Reading a Nanobody Interface on a DUF306 Domain Protein

The target surface covered here has two neighbouring parts: a loop rich in methionine, greasy but lined with exposed backbone, and a helix that offers acidic, polar and basic side chains. The target is a DUF306 domain-containing protein from Mucispirillum, and the binder is a nanobody. Nothing here was tested at the bench; the structures and the rankings all come from computer models.

Target sequence: MKKLILSAVLLSLFIFGCKAGNMEEVINKKEYRLATNPKITIGFDNGSVFGSSGVNSYTGSYSIKNGSITFGNMGSTMMMGLEEDMDNETKYLSSLKESLPVKLDKDNNLLIGEYLFIPREK
Starting nanobody: QVQLQESGGGLVQPGGSLRLSCAASGSSISDLSMGWYRQAPGKQRELVAAIYPDGSTNYADSVKGRFTISRDNAKNTVYLQMNSLKPEDTAVYYCTARDFGRPSWYWGQGTQVTVSS

The predicted pose of the binder on its target:
């Protein structure tokens, strides 16, 4: 069920994602949690990215160009934790080394590559 | 690639001591997070102790005060001193290393520790 919803959301996002101001303005000062694993989070602050990768905190820089997000200068804490969390964290952080498509849907969920991020409510 | 080889496991009576060694090759451990995990039969692998590049350490509550992790960067080796051993410490002990410059981590083959009267 979620896979089909994700596919429909991806199609919708393409039409909306280039509308009204730039995406960077929309996501700035906001934080998101990963739909499939809420221990993983991402936040944006004036060109900086930060979050939890499950076991560790990470920070870095980001830029958005032509519908893609690229991360740089990534650093993280170096704690060890539960094996499953470490495996998920490693997979997530590894994926951020590539430039990834980035889109917003009509509900302001943030899709980065295959990762669907849900806004965190304050 | 980092390769890790544990040694020092064995059979010991309750209250006894063992010292595990983890020899690393393929890369220096000085900038790595190093740790020991253990797996008892039918259980998930759990963190026992970790030592970080800045020298700080972390221990599972069940082993605090009894186990000490240390490392010798010149010998590229990490140690786990296990004192006051209990039957619940019986497990396969694995050395692990994490390099956050490469988002992956490495495991040794494991060494059996059996605490039994």
């Amino acid at each position: 069920m979620k896979k089909l919803i994700l596919s429909a959301v991806l199609l919708s996002l393409f039409i909306f994602g280039c509308k009204a101001g730039n995406m960077e303005e929309v996501i700035n000062k906001k934080e998101y949690r990963l739909a499939t694993n809420p221990k993983i989070t991402i936040g944006f602050d004036n060109g900086s990215v930060f979050g939890s990768s499950g076991v560790n905190s990470y920070t870095g820089s980001y830029s958005i160009k032509n519908g893609s997000i690229t991360f740089g200068n990534m650093g993280s804490t170096m704690m060890m934790g539960l094996e499953e969390d470490m495996d998920n964290e490693t997979k997530y952080l590894s994926s951020l080394k590539e430039s990834l498509p980035v889109k917003l849907d009509k509900d302001n969920n943030l899709l980065i590559g295959e990762y669907l991020f849900i806004p965190r409510e304050k | 690639q980092v390769q890790l080889q544990e040694s020092g496991g064995g059979l010991v009576q309750p209250g006894g001591s063992l010292r595990l060694s983890c020899a690393a090759s393929g890369s220096s451990i000085s900038d790595l997070s190093m740790g020991w995990y253990r797996q008892a039969p039918g259980k998930q692998r759990e963190l026992v102790a970790a030592i970080y590049p800045d020298g700080s350490t972390n221990y599972a509550d069940s082993v605090k005060g009894r186990f000490t992790i240390s490392r010798d960067n010149a010998k590229n080796t990490v140690y786990l001193q296990m004192n006051s051993l209990k039957p619940e410490d019986t497990a396969v002990y694995y050395c692990t290393a994490r390099d956050f410059g490469r988002p992956s981590w490495y495991w040794g083959q494991g060494t059996q520790v059996t605490v039994s009267s």

On the target, the loop runs from Met74 to Gly81, with Val55 and Asn56 close by, and the helix contributes Glu83 to Lys97. In the starting nanobody, the Ser33 side chain hydrogen-bonds the backbone of the target's Met78, and Tyr52 and Pro53 cover the same loop. Arg45 pairs with the target's Glu83, and Arg98 with its Glu89. This design is the first reference; a variant replaces it only by ranking better.

1. What happens if two CDR1 and CDR2 residues change together, L32V and Y52W? The variant ranks worse, so the reference stays. Leu32 only grazes the target's Met78, while Tyr52 lies against Met78 and Met79. With both replaced, the model finds no placement it trusts, so there are no new contacts to compare. Tryptophan's extra bulk may crowd the loop.

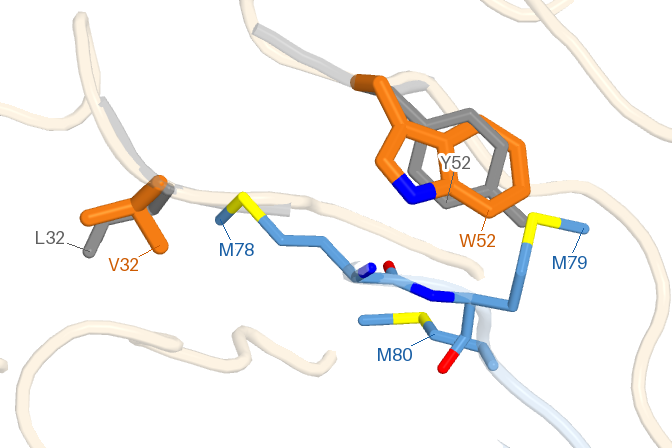
Y52W and L32V laid onto the reference pose, near target residues Met78, Met79 and Met80, with old side chains in gray, new ones in orange and the target in blue. In every panel, a dashed line is a polar contact in that particular model; some don't hold up in repeat predictions, and the text doesn't count them.

2. Can Ser33 in CDR1 become leucine while a CDR3 serine becomes threonine, S33L with S104T? This pair ranks worse, and the reference is kept. Ser33 hydrogen-bonds the backbone of the target's Met78; Ser104 lightly meets Thr90. The variant's pose is too uncertain to read. Leucine cannot form a side-chain hydrogen bond, which is a likely part of the cost.

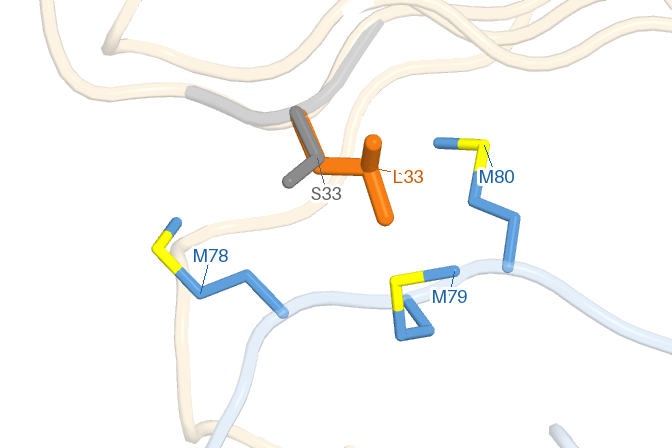
S33L laid onto the reference pose, near target residues Met78, Met79 and Met80.

3. How does the interface take L32K in CDR1 plus R98S in CDR3? It ranks worse, leaving the reference unchanged. Arg98 touches the target's Met86, forms a salt bridge with Glu89 and hydrogen-bonds Thr90. Serine is short and uncharged, so it probably cannot replace that reach, though Lys32 arrives at the same time and the model settles on no reliable pose.

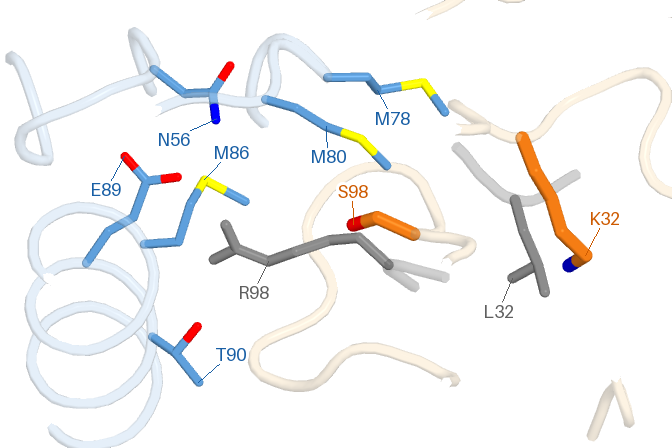
R98S and L32K near target residues Asn56, Met78, Met80, Met86, Glu89 and Thr90.

4. Would Y52W do better alongside a smaller CDR3 side chain, F100L? No: the variant ranks worse and the reference holds. Tyr52 covers the target's Met78 and Met79, and Phe100 rests on Asn56 and Met78. Leucine has no aromatic ring to spread over that surface, a possible loss, but the predicted placement is unreliable and the two effects cannot be separated.

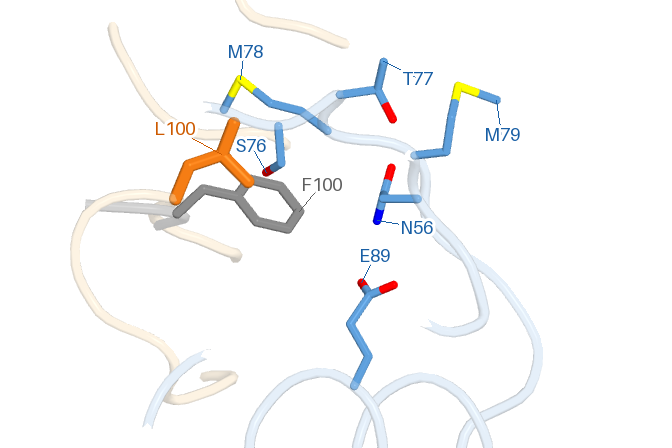
F100L laid onto the reference pose, near target residues Asn56, Ser76, Thr77, Met78, Met79 and Glu89.

5. Is there room for three larger side chains, A50W and P53M in CDR2 with G101Q in CDR3? The triple variant ranks worse, and the reference remains. Ala50 sits against the target's Met80, Pro53 against Met78, and the backbone of Gly101 hydrogen-bonds Lys97. No dependable pose emerges. Trading tiny alanine for tryptophan may well cause a clash, but no single replacement can be blamed.

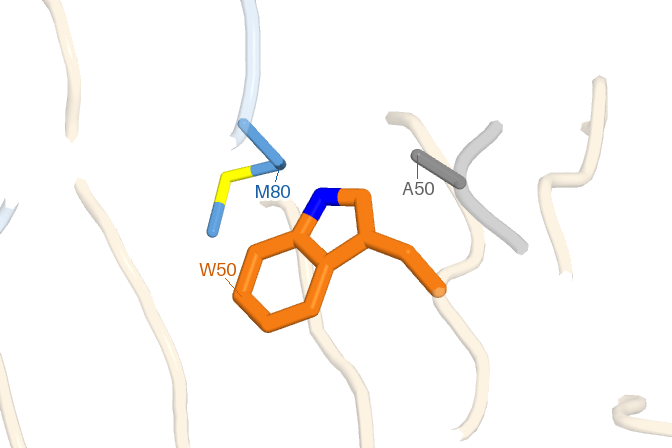
A50W near target residue Met80.

6. What does L32N do on its own, swapping a greasy CDR1 side chain for a polar one? It ranks about the same, so the reference is not replaced. Asn32 grazes the target's Met78 just as Leu32 did. Nearby, Ser33 gains contact with Met78, and Phe100 trades Asn56 for Gly75 and Ser76. Such a light contact probably leaves position 32 little influence.

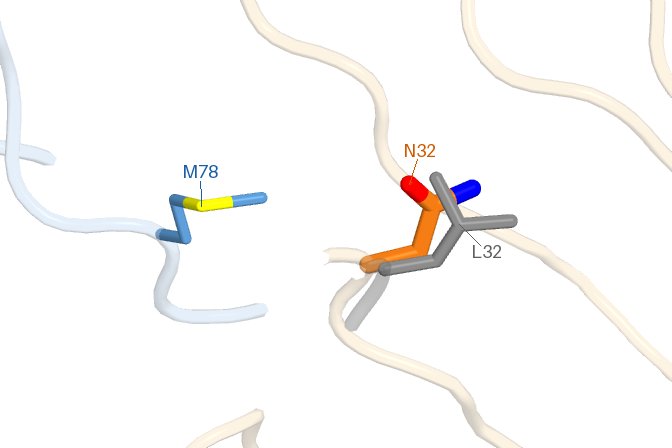
L32N near target residue Met78.

7. Could asparagine serve at two contact positions, S33N in CDR1 and T96N in CDR3, with S104L added? This one ranks worse; the reference carries on. Ser33 bonds to the backbone of the target's Met78, Thr96 leans on Met80, and Ser104 lightly meets Thr90. The model offers no firm pose. Asparagine is polar like serine but larger, so size may matter at 33.

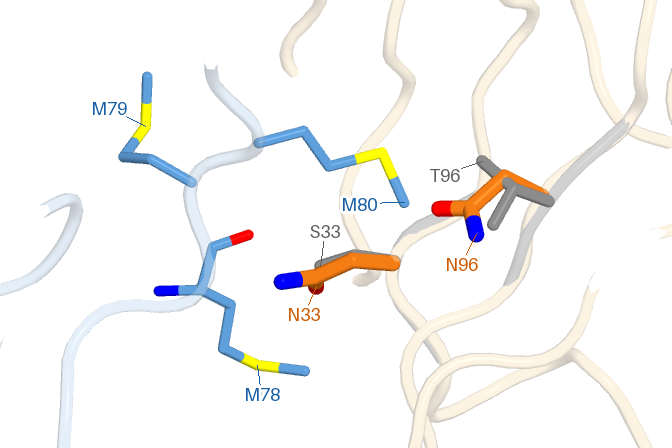
S33N and T96N laid onto the reference pose, near target residues Met78, Met79 and Met80.

8. Can a smaller aromatic ring stand in for tryptophan in CDR3, as W105Y beside S104P? The variant ranks worse, and the reference is retained. Trp105 covers the target's Glu83 and Met86 and hydrogen-bonds Asp87. Tyrosine offers less surface, a plausible loss, yet Pro104 may also disturb the loop, and the new pose is not trustworthy enough to tell.

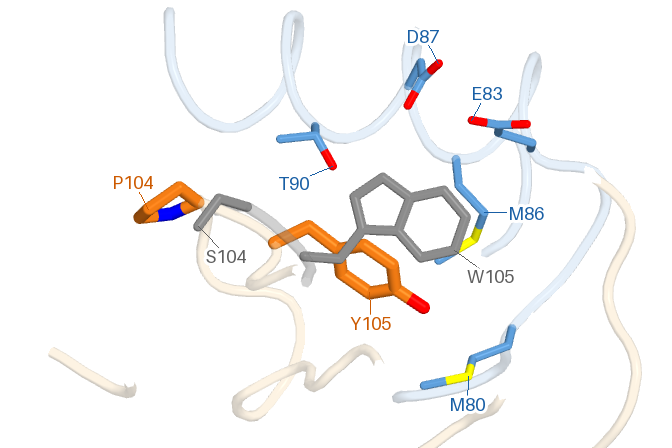
W105Y and S104P near target residues Met80, Glu83, Met86, Asp87 and Thr90.

9. What if Y52W in CDR2 is tried alone? It ranks worse, and the reference stands. Here nothing else has changed, so the drop belongs to this replacement. Tyr52 lies on the target's Met78 and Met79; with Trp52 the model loses its confident placement. Both side chains are aromatic, which points to tryptophan's greater size as the likely difficulty.

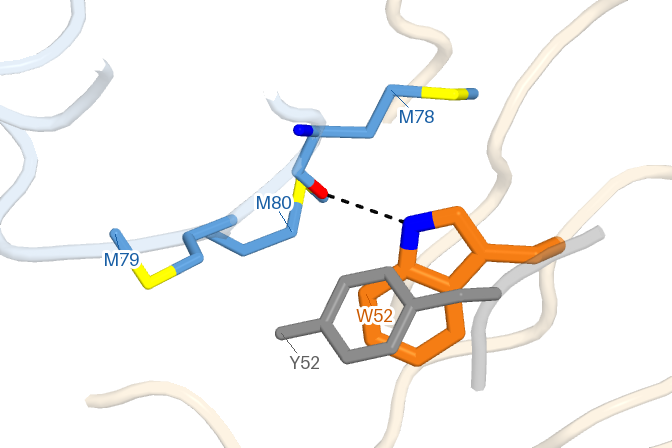
Y52W near target residues Met78, Met79 and Met80.

10. How do D31S and L32M in CDR1 combine with R98K in CDR3? The variant ranks better and becomes the new reference. The contacts do not explain why. Lys98 gives up arginine's salt bridge with the target's Glu89 and its hydrogen bond to Thr90, keeping only light touches. Met32 has no lasting contact, and Ser31 grazes Met78 as Asp31 did. The gain belongs to the trio.

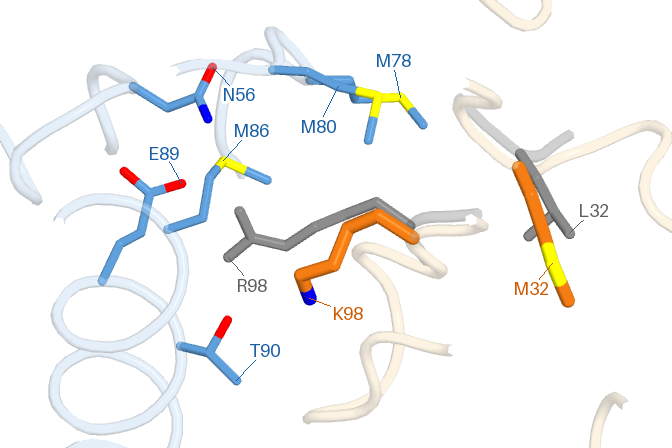
R98K and L32M near target residues Asn56, Met78, Met80, Met86, Glu89 and Thr90.

11. Does a long, greasy side chain suit position 33, in S33M? Alone, this replacement ranks worse, so the reference is unchanged. Ser33 hydrogen-bonds the backbone of the target's Met78 and touches Met80. The nanobody now settles in a different pose, where Met33 meets Thr59 instead. Methionine is bulkier and lacks serine's hydroxyl, which probably makes the original arrangement hard to keep.

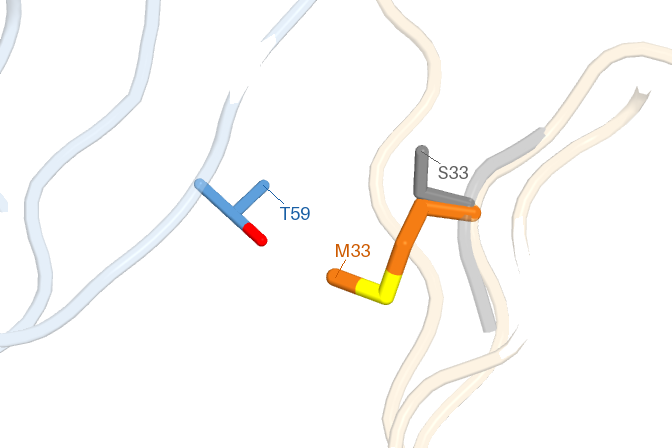
S33M near target residue Thr59, with the old binder laid onto the new pose.

12. What if the aromatic ring at CDR3 position 100 gives way to a positive charge, F100R? This single replacement ranks far better and becomes the reference. The pose shifts: Arg100 still covers the target's Met78, and its backbone now hydrogen-bonds that of Ser76. Lys98 also bonds to Ser76. No acidic partner is seen for Arg100, so the new pose may matter more than charge pairing.

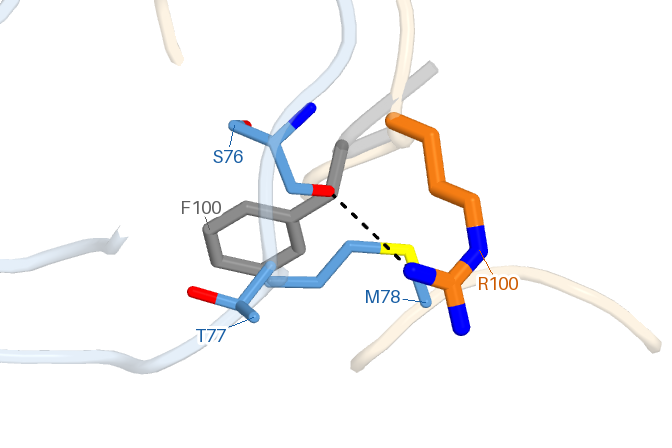
F100R near target residues Ser76, Thr77 and Met78, with the old binder laid onto the new pose.

13. What follows from restoring the starting residues at two positions, M32L and R100F, with S28T added? The variant ranks far worse, and the reference stays. Phe100 covers the target's Met78 and Met86, but the backbone bond to Ser76 disappears, as does Lys98's bond to that residue. Losing this shared hold on Ser76 may explain much of the drop; position 28 has no lasting contact either way.

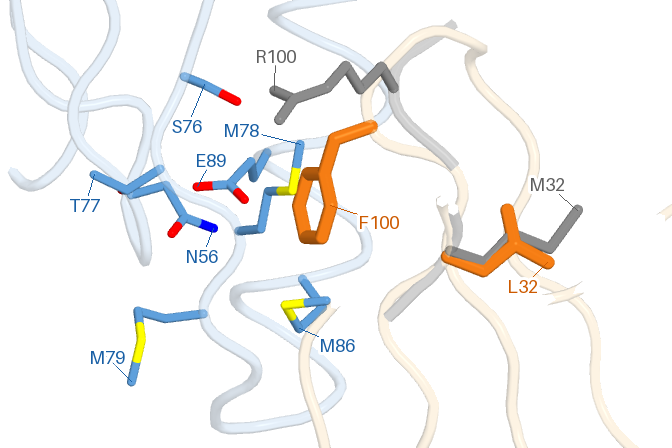
R100F and M32L near target residues Asn56, Ser76, Thr77, Met78, Met79, Met86 and Glu89, with the old binder laid onto the new pose.

14. Could CDR3 position 98 use an aromatic side chain, K98Y? By itself this ranks far worse, and the reference is kept. Lys98 hydrogen-bonds the target's Ser76 and lies on Met78; Tyr98 turns to Met86 instead. Arg100's backbone bond to Ser76 is lost too, along with Thr96's contact with Met80. Tyrosine's bulky ring probably cannot fit where lysine's slender chain did.

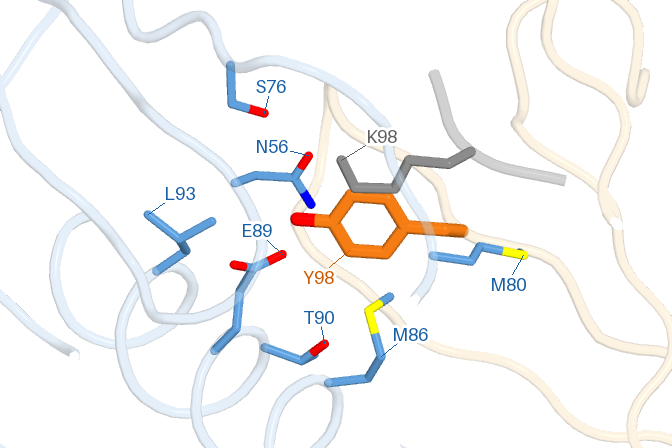
K98Y near target residues Asn56, Ser76, Met80, Met86, Glu89, Thr90 and Leu93.

15. How does CDR3 respond to A97L, P103K and W105F together? The variant ranks far worse, so the reference holds. The backbone of Pro103 had hydrogen-bonded the target's Thr90, with its ring against Leu93, Ser94 and Lys97; Lys103 only skims the last two. Phe105 keeps Met86 but drops Met80 and Glu89. Placing a lysine beside the target's Lys97 likely adds repulsion.

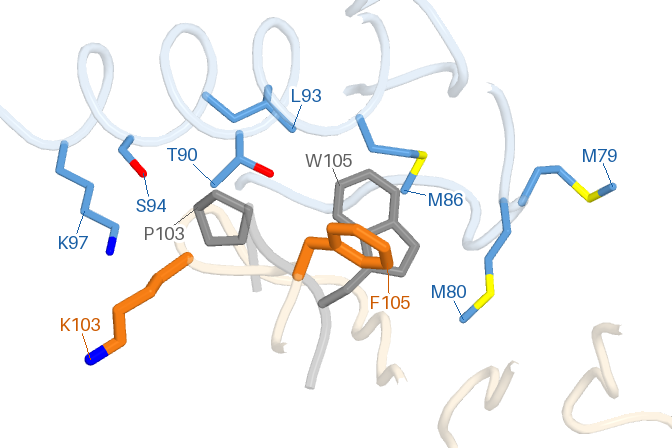
W105F and P103K near target residues Met79, Met80, Met86, Thr90, Leu93, Ser94 and Lys97.

16. Do S31R in CDR1 and P53L in CDR2 make more of the methionine loop? The pair ranks far worse, and the reference remains. At the changed positions little differs: Arg31 still grazes the target's Met78, and Leu53 still covers it. The losses lie in CDR3, where Lys98 and Arg100 let go of Ser76 and Thr96 leaves Met80. The local contacts do not show why.

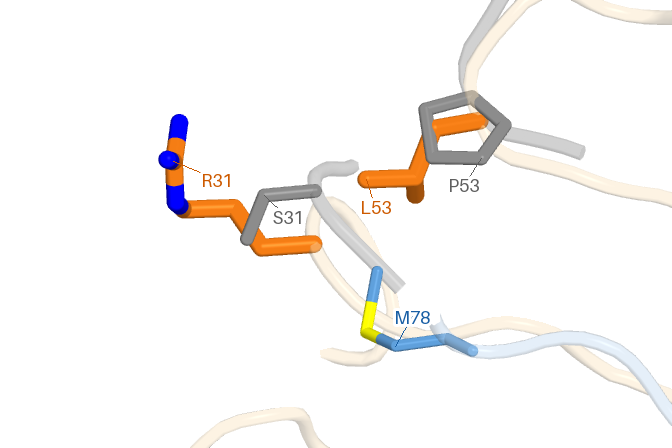
P53L and S31R near target residue Met78.

17. What comes of S31D, which restores the starting CDR1 residue, joined with G101Y in CDR3? The variant ranks better and becomes the reference. Asp31 grazes the target's Met78 as Ser31 did, while Tyr101 lightly touches Met74 and Gly75. Trp105 gains contact with Val55 and a side-chain bond to the backbone of Met79. Tyrosine's added surface may help, but the two replacements were not separated.

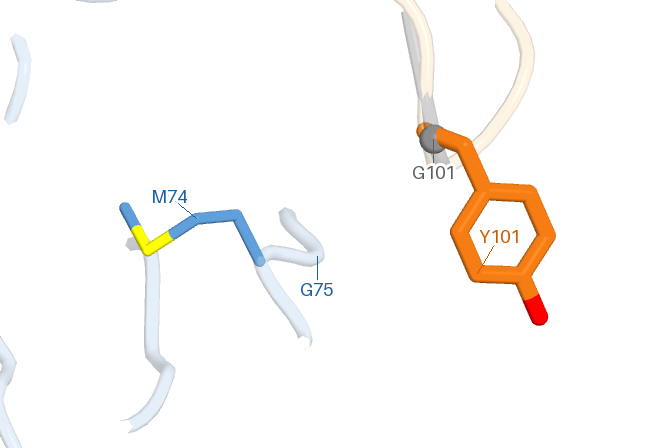
G101Y near target residues Met74 and Gly75.

18. Can CDR1 accept M32N and M34N while CDR3 takes P103Y? The combination ranks far worse, and the reference stays. Tyr103 still covers the target's Leu93 and Lys97, but its backbone bonds to Ser94 rather than Thr90. Tyr37 loses Met80 and Met86. Lys98 gains a salt bridge with Glu89, evidently without making up the difference. Tyrosine's size may push the loop off its earlier position.

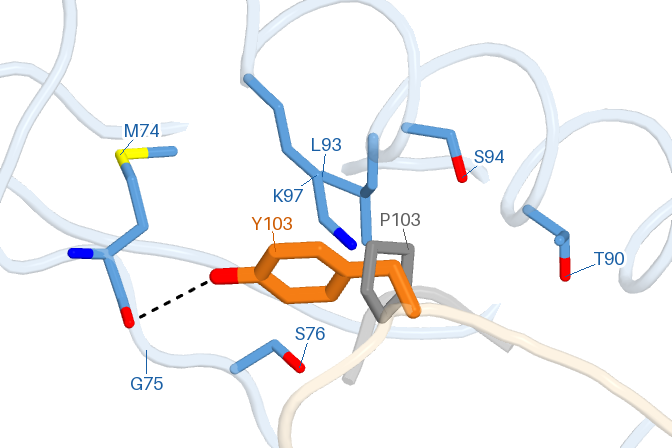
P103Y near target residues Met74, Gly75, Ser76, Thr90, Leu93, Ser94 and Lys97.

19. What if three CDR3 residues change at once, D99V, R100Q and P103S? This ranks far worse, and the reference is unchanged. Gln100 still covers the target's Met78 but loses both hydrogen bonds to Ser76, one from the backbone and one from the side chain. Ser103 only lightly meets Thr90 and Ser94. Glutamine is shorter and uncharged, which may weaken the hold, though all three replacements share the result.

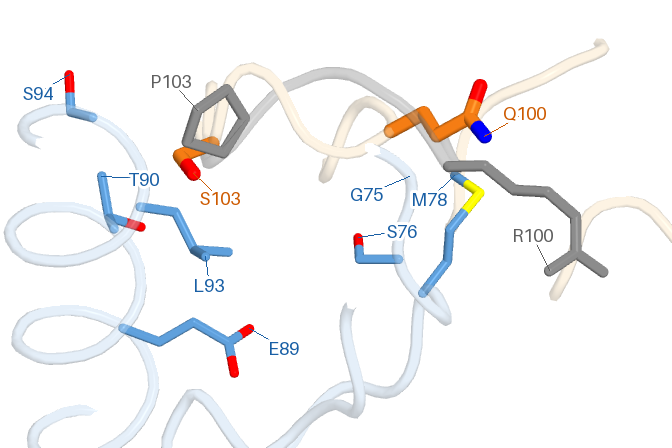
P103S and R100Q near target residues Gly75, Ser76, Met78, Glu89, Thr90, Leu93 and Ser94.

The best design overall is the variant with Asp31 and Tyr101. It differs from the start by L32M, R98K, F100R and G101Y, and it ranks far better than the starting design.

Best design: QVQLQESGGGLVQPGGSLRLSCAASGSSISDMSMGWYRQAPGKQRELVAAIYPDGSTNYADSVKGRFTISRDNAKNTVYLQMNSLKPEDTAVYYCTAKDRYRPSWYWGQGTQVTVSS

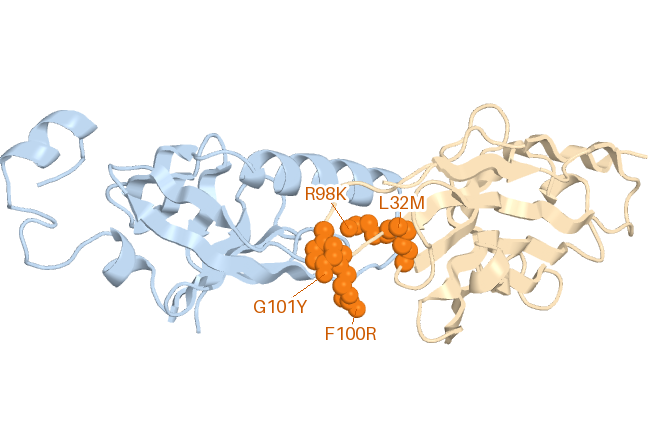
The whole complex, with the target in pale blue, the binder in pale orange and the side chains that differ from the start as orange spheres.

What does this target want from a binder? For the methionine loop, the predictions favor a small serine at 33, whose side chain reaches the backbone of Met78; leucine, asparagine and methionine all rank worse there, methionine even alone. They favor tyrosine over tryptophan at 52. At 100, arginine clearly outranks phenylalanine, and holding Ser76 through positions 98 and 100 accompanies the better designs. Lysine suits 98, where tyrosine alone is costly, although its advantage over arginine was seen only in company.

Facing the helix, proline at 103 and tryptophan at 105 look worth keeping, though every replacement there came with others. Arg45, facing Glu83, was never varied. Position 32 seems tolerant, since asparagine alone changed little. Tyrosine at 101 is promising but not isolated.

The predictions advise against bulk at 33 and 52, and give reason for caution about a lysine at 103, near the target's Lys97. Nor is one new salt bridge a reliable guide: Lys98 gained one with Glu89 in two variants that ranked far worse.